The target is the bacterial hydroxyphenylacetyl-CoA thioesterase PaaI.

Target sequence: MYADDLASQKAGITVDGVGPGRATARMTVTETMINGHAICHGGYVFLLADSAFAFACNTYGAPTVAQACDIVFVRPARLGERLVATAVERGRHGRSGIYDVTVTCGDDVIAEFRGRSRVLNPRAD

Starting nanobody, numbered sequentially along the chain: QLQLVESGGGLVQAGGSMRLSCAASRNIKTYLAGWHRQAPGKQRELVAKIILDFTNYADSVKGRFTISRDNTKNTVYLQMNSLKVEDTAVYYCAARSIRSEFLYWGQGTQVTVSS

The two are predicted to dock like this:
């Protein structure tokens, strides 16, 4: 069984800029990611946004996981484009959080993503 | 699967220092890693965690403990300074992939702080 995030590794996703409720992830669109119309599969754009979200929501105390996510694709990403996903916290209420991730290429918005996070039971075991 | 092995525990006088090591069986550079402890009769509690360069600490250890990692050795460290008798516990290394709910645990290493 893969315990690693091999999908993110093979997609070349890197994460940096981690701080309280924030993270940045980056990906370049490669030939293995394009569909029959030479456009990046939306699943890869989602994976990139989800990566930034996962790191951002885990910058606080207890381990936190995704509960729900929504994405709106604003324009297609194309072969060779360098995508940046910037995750920011919008709010935390009890054991839940809301994070927005904007995926950009240069000044262009590629997608807008909203993640809803859930803090796992803080008890060990 | 991921295996985690703690070392460096033992007996130390109050006010002293000790460094714990957690060797991972493979690369955990992007994992959420951390140290937990369980004192006799107490529940296990988070002590410190690290994700990339971001660290977070329990209030009871802030300023005294430092978590760090060496990705070339797949090792996570806990530097413990100004140790108190209350720090006596079994210390466990834990790690998980950021997307997985499954948390891997080490076997634990005993730290005993004598007065």
């Amino acid at each position: 069984m893969y315990a690693d995030d091999l999908a993110s590794q093979k997609a070349g996703i890197t994460v940096d800029g981690v701080g309280p409720g924030r993270a940045t992830a980056r990906m370049t669109v490669t030939e293995t990611m394009i569909n029959g119309h030479a456009i990046c599969h939306g699943g890869y754009v989602f994976l990139l946004a989800d990566s930034a979200f996962a790191f951002a929501c885990n910058t606080y105390g207890a381990p936190t996981v995704a509960q729900a996510c929504d994405i709106v694709f604003v324009r297609p990403a194309r072969l060779g484009e360098r995508l940046v996903a910037t995750a920011v916290e919008r709010g935390r209420h009890g054991r839940s959080g809301i994070y927005d991730v904007t995926v950009t290429c240069g000044d262009d918005v590629i997608a807008e993503f909203r993640g809803r996070s859930r803090v796992l039971n803080p008890r060990a075991d | 699967q991921l295996q985690l092995v703690e070392s460096g525990g033992g007996l130390v006088q109050a006010g002293g220092s000790m460094r714990l090591s957690c060797a991972a069986s493979r690369n955990i550079k992007t994992y959420l890693a951390g140290w937990h402890r369980q004192a006799p009769g107490k529940q296990r509690e988070l002590v410190a965690k690290i994700i990339l360069d971001f660290t977070n600490y329990a209030d009871s250890v802030k300023g005294r403990f430092t978590i760090s990692r060496d990705n070339t050795k797949n090792t996570v460290y806990l530097q413990m300074n100004s140790l108190k008798v209350e720090d006596t516990a079994v210390y466990y290394c834990a790690a998980r992939s950021i997307r997985s709910e499954f948390l891997y645990w080490g076997q634990g290493t005993q730290v005993t702080v004598s007065s």

Every structure and binding change here is a computational prediction, not a measurement.

## Mutant 1: R99L

R99L, in the binder's CDR3, is expected to hurt. The arginine forms salt bridges with target D5 and D50 and hydrogen bonds to S8, S51 and the L47 backbone. Leucine's side chain can do neither, which probably explains why the mutant has no reliable pose. The starting design remains the running best.

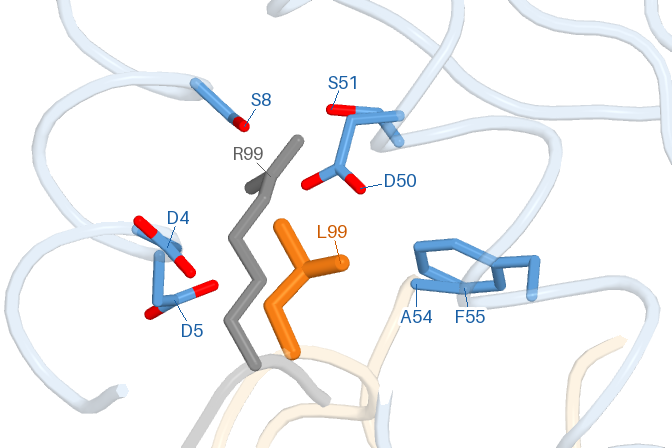
R99L beside target D5, S8, D50 and S51, with the old side chain gray, the new one orange and target residues blue. The close-ups each come from a single predicted structure, whose polar contacts are dashed; the text counts only contacts that most of the models share.

## Mutant 2: R26S

R26S, in CDR1, leaves predicted binding about the same. The salt bridge to target D4 disappears and serine finds no lasting partner, so this charge pair seems dispensable. The substitution is not kept.

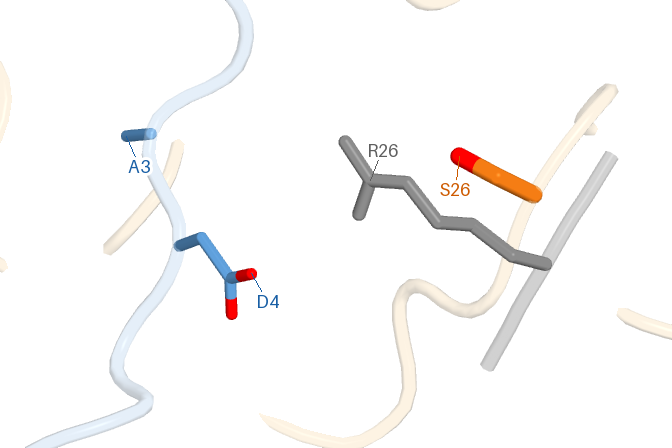
R26S near target A3 and D4.

## Mutant 3: F54Q

F54Q, in CDR2, is a predicted loss. The phenylalanine rests against target V18, G19, P20 and T59, and with glutamine the binder cannot be placed confidently. A flexible amide is probably a poor replacement for a flat ring on this largely nonpolar patch.

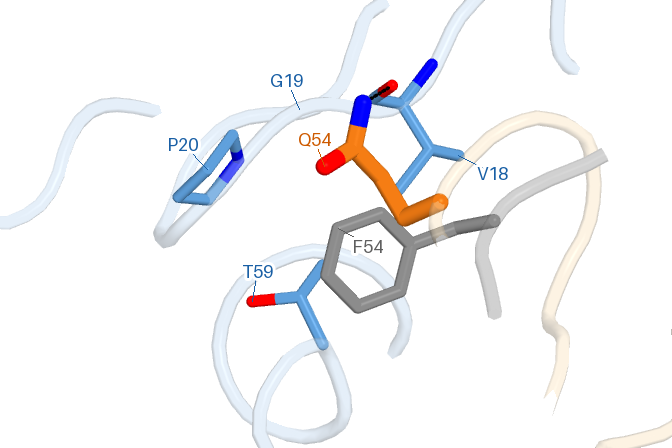
F54Q with target V18, G19, P20 and T59.

## Mutant 4: S97R

S97R, in CDR3, makes no clear difference to predicted binding. Serine grazes target A3 and D5, and arginine only brushes D4 and D5. Elsewhere, binder H36 and L46 gain packing on target D125 and G61, while the binder loses its polar links to target D4 and the L47 backbone. These changes may offset each other, and S97 stays.

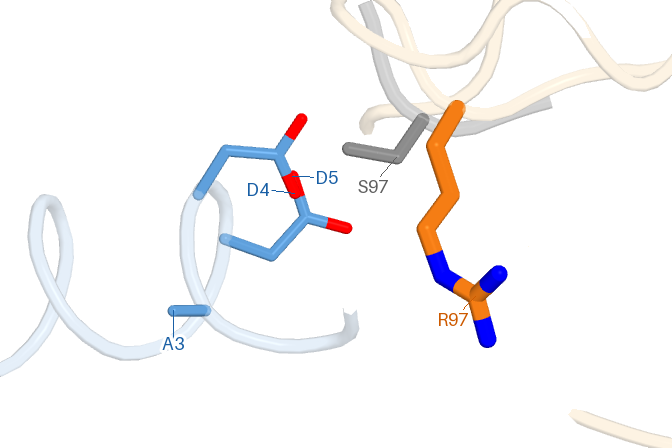
S97R near target A3, D4 and D5.

## Mutant 5: E101Q

E101Q, in CDR3, is predicted to be neutral. Glutamate lies against target V65, whereas glutamine lies against L120. With no salt bridge at stake, the charge appears unimportant. The running best is unchanged.

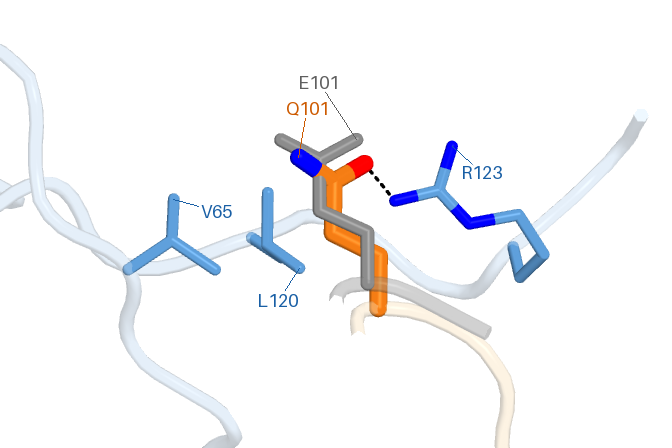
E101Q with target V65, L120 and R123.

## Mutant 6: I98F

With I98F in CDR3, the nanobody is predicted to bind more weakly. Isoleucine sits against A54, F55 and N58 on a target helix, and the mutant yields no dependable complex. The ring is also hydrophobic, but its shape may not suit this surface.

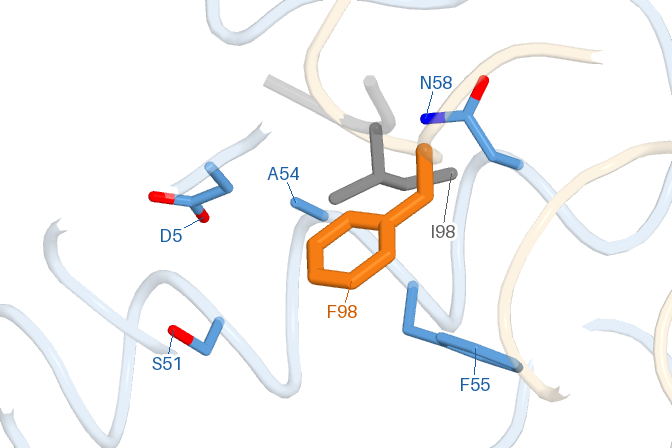
I98F with target A54, F55 and N58.

## Mutant 7: I98L

I98L is also expected to hurt. The fit against target A54, F55 and N58 gives way to an uncertain pose. Leucine matches isoleucine in size but branches farther from the backbone, suggesting that shape matters beyond bulk.

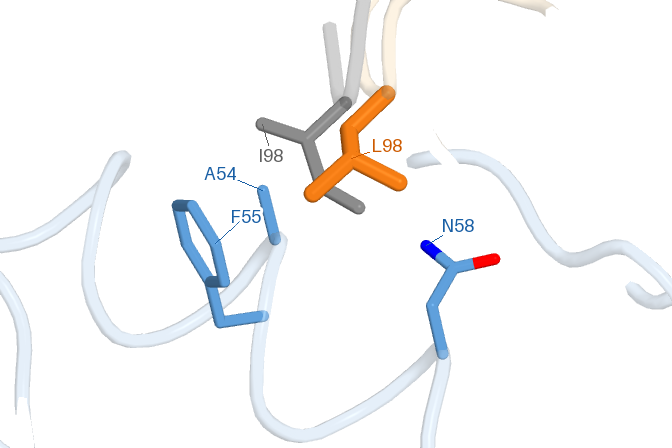
I98L beside target A54, F55 and N58.

## Mutant 8: I98M

I98M gives another predicted loss. Even flexible methionine produces no trustworthy placement on the target helix. Together, the three replacements suggest that this surface prefers isoleucine's compact, beta-branched shape, and I98 stays.

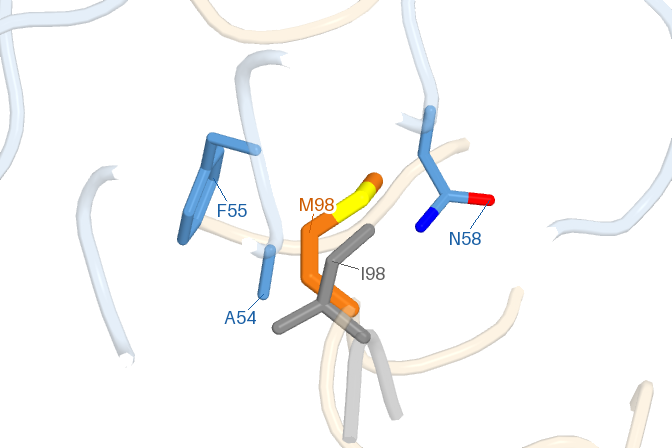
I98M near target A54, F55 and N58.

## Mutant 9: Y104I

Predicted binding holds level with Y104I, in CDR3. The tyrosine's contact with target A3 goes, isoleucine makes no stable replacement, and the pose shifts. Target D4 trades binder R26 and Y31 for R99. Binder R96 gains a hydrogen bond to the target backbone at G61, while K49 loses one at N58. The substitution is set aside.

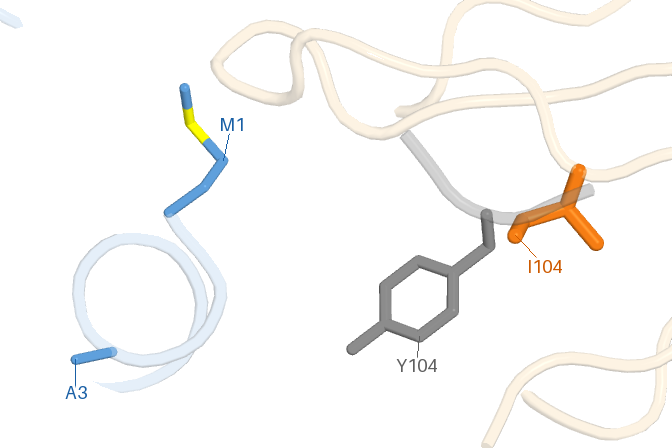
Y104I near target M1 and A3.

## Mutant 10: I51W

I51W, in CDR2, is predicted to weaken binding. Isoleucine nestles against target F55 and N58, and with tryptophan no convincing pose emerges. There may be too little room for an indole beside the helix.

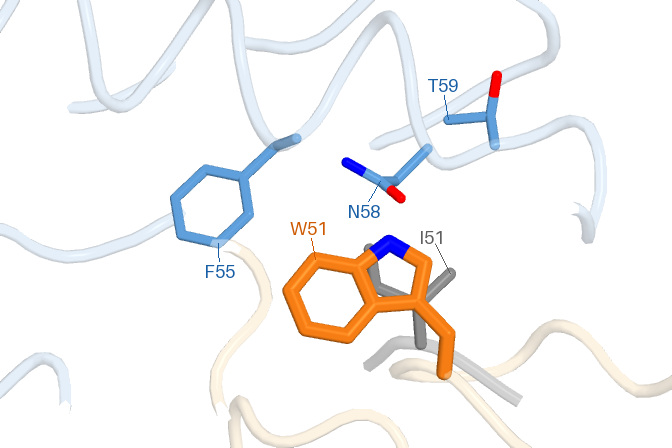
I51W with target F55, N58 and T59.

## Mutant 11: Y31F

Y31F, in CDR1, is expected neither to help nor to hurt. Tyrosine touches and hydrogen-bonds to target D4, while phenylalanine holds no persistent contact. That bond seems to contribute little, and the running best is unchanged.

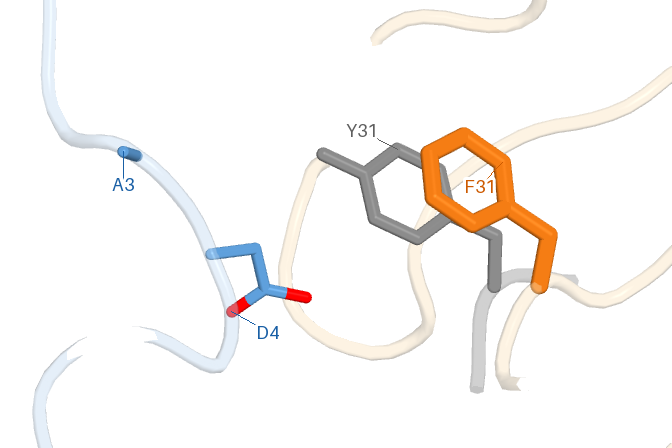
Y31F near target A3 and D4.

## Mutant 12: F54K

F54K brings a large predicted loss. The ring's packing on target V18, G19, P20 and T59 is replaced by no reliable pose. Lysine fares worse than glutamine, plausibly because it both removes the ring and brings a charge to a mostly nonpolar surface.

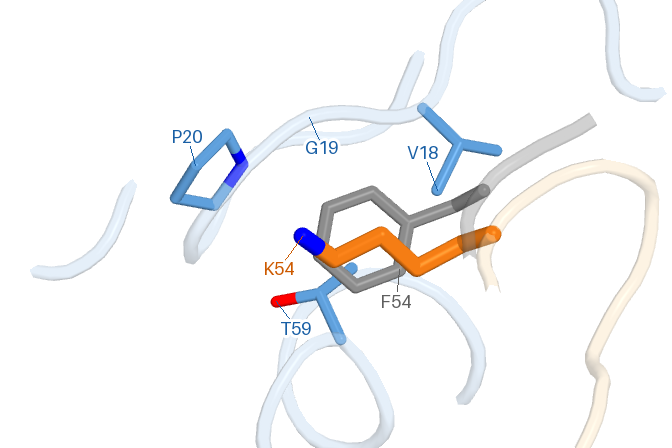
F54K beside target V18, G19, P20 and T59.

## Mutant 13: Y31E

Y31E leaves predicted binding essentially unchanged. Glutamate gives up the hydrogen bond to target D4 and sits near the like-charged D5. Binder R26 and R99 lose their salt bridges to those aspartates, R99 also releases the target L47 backbone, and binder L46 gains contact with target G61. The contacts do not explain this tolerance. Y31 stays.

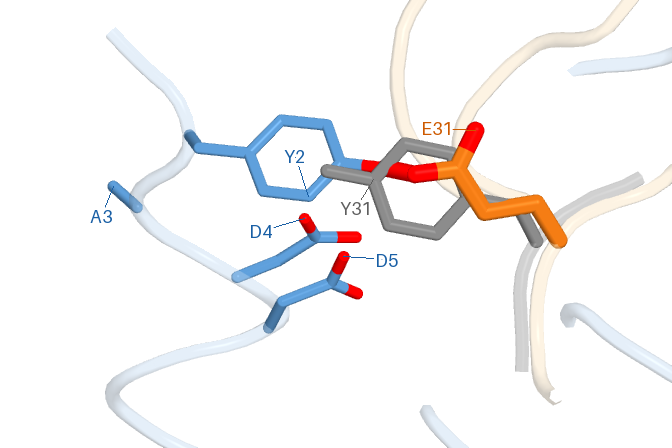
Y31E with target Y2, A3, D4 and D5.

## Mutant 14: T30Y

T30Y, in CDR1, is expected to help. Threonine only skims target F55, whereas tyrosine packs against both F55 and V15. The larger side chain likely covers hydrophobic surface that threonine cannot reach. This mutant becomes the running best.

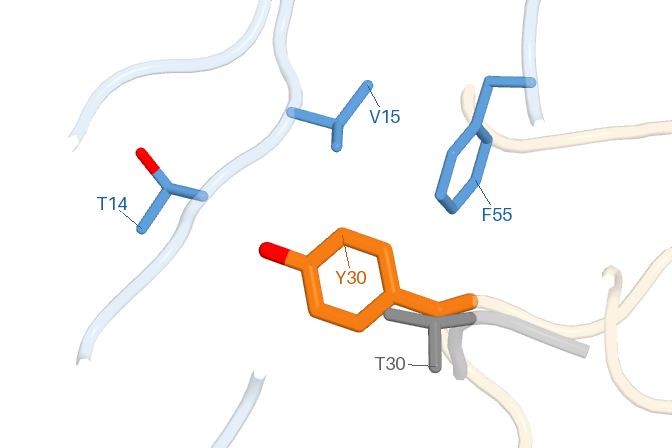
T30Y with target T14, V15 and F55.

## Mutant 15: F54Y

With F54Y added, the nanobody is predicted to bind more tightly. Tyrosine keeps the ring that glutamine and lysine lack and meets the same target residues, V18, G19, P20 and T59. The contacts do not reveal what the hydroxyl adds. The running best is now T30Y+F54Y.

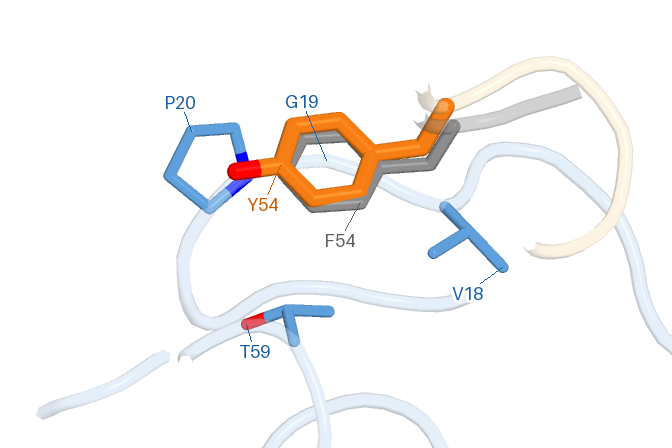
F54Y beside target V18, G19, P20 and T59.

## Mutant 16: Y54W

Y54W is a predicted loss. Tryptophan still touches target V18, G19 and T59 but loses P20. A single six-membered ring seems to fit this loop better than the larger indole, so Y54 stays.

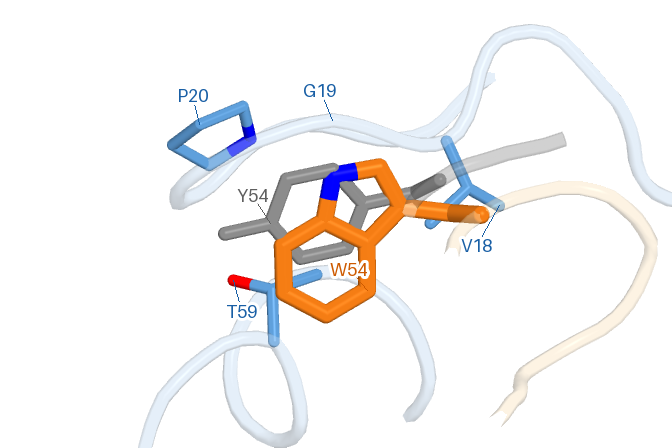
Y54W with target V18, G19, P20 and T59.

## Mutant 17: L52K

L52K, in CDR2, is expected to hurt. Leucine contacts target V15, V18 and F55, while lysine offers only a hydrogen bond to the V15 backbone. Binder K49, Y54 and R99 also gain hydrogen bonds, but these apparently cannot repay the lost hydrophobic packing. L52 is retained.

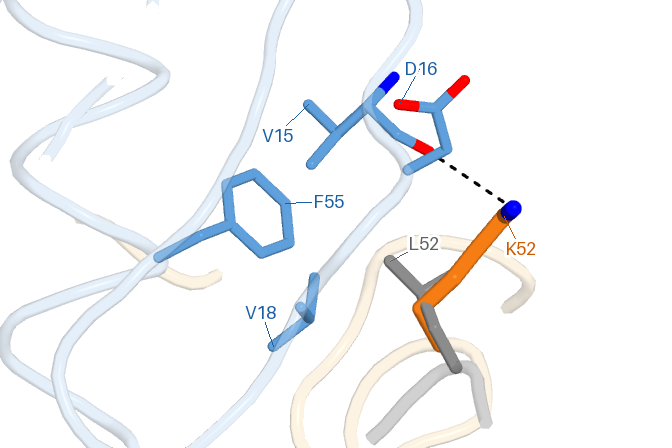
L52K near target V15, D16, V18 and F55.

## Mutant 18: Y30V

The Y30V mutant is predicted to bind far more weakly. Valine keeps contact with target F55 but not V15. It is about as short as the original threonine, so hydrophobicity alone seems insufficient without the reach to span both residues. Y30 stays.

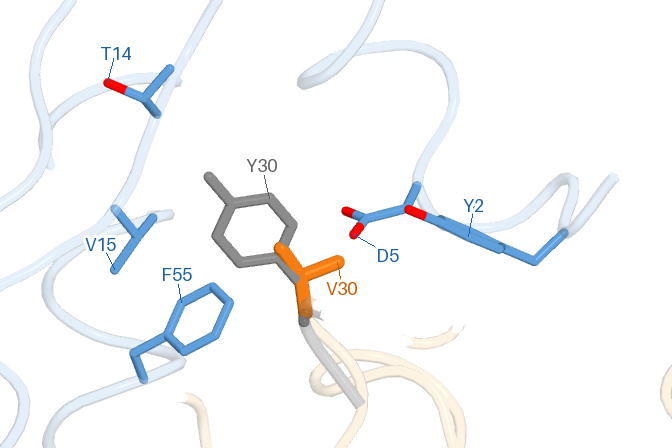
Y30V with target T14, V15 and F55.

## Mutant 19: Y104V

Y104V is a predicted gain. In the running best, Y104 has no consistent target contact, and valine makes none either. Elsewhere, binder L32 gains packing on target G61, and binder R99 loses its hydrogen bond to target S51. The effect may be indirect, but the contacts do not show why valine helps here when isoleucine is neutral in the starting design. The substitution is kept.

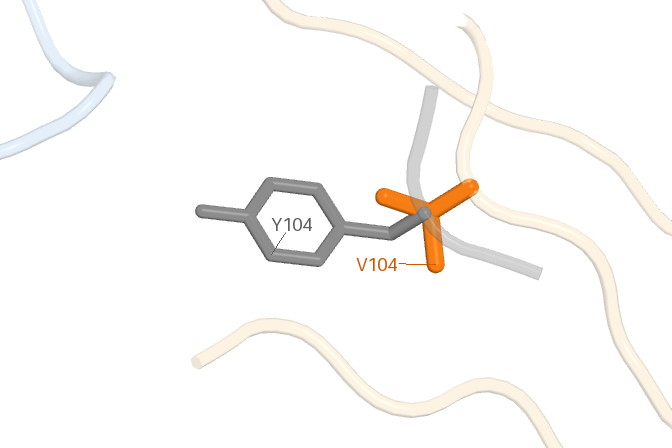
Y104V, with no target residue close enough to be drawn.

## What the predictions favor

The overall best is T30Y+F54Y+Y104V. It is predicted to bind far more tightly than the start, with moderate confidence in its modelled interface.

Final sequence: QLQLVESGGGLVQAGGSMRLSCAASRNIKYYLAGWHRQAPGKQRELVAKIILDYTNYADSVKGRFTISRDNTKNTVYLQMNSLKVEDTAVYYCAARSIRSEFLVWGQGTQVTVSS

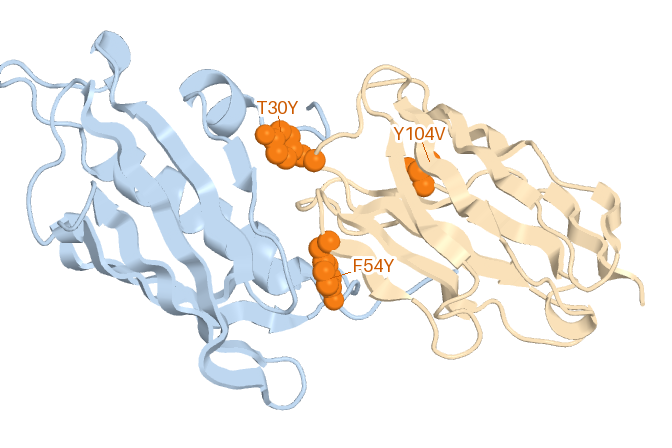
The final complex, with the target pale blue, the binder pale orange and the side chains of T30Y+F54Y+Y104V as orange spheres.

The predictions favor close packing over target V15, the V18 to P20 loop and the helix around F55. On the binder, this means tyrosine at 30 to span target V15 and F55, a nonpolar leucine at 52, and a single aromatic ring at 54, preferably tyrosine. Isoleucines at 51 and 98 suit the helix, and arginine at 99 pairs with target D5 and D50. Binder K49 and R96 add hydrogen bonds along target N58 to A62, though neither is tested by substitution.

Binder positions 26, 31, 97 and 101 tolerate the substitutions tried, and valine is favored at 104 without a direct contact. The changes to avoid, according to the predictions, are a short side chain at 30, tryptophan at 51, lysine at 52, glutamine, lysine or tryptophan at 54, a differently shaped hydrophobic residue at 98, and a nonpolar replacement for R99.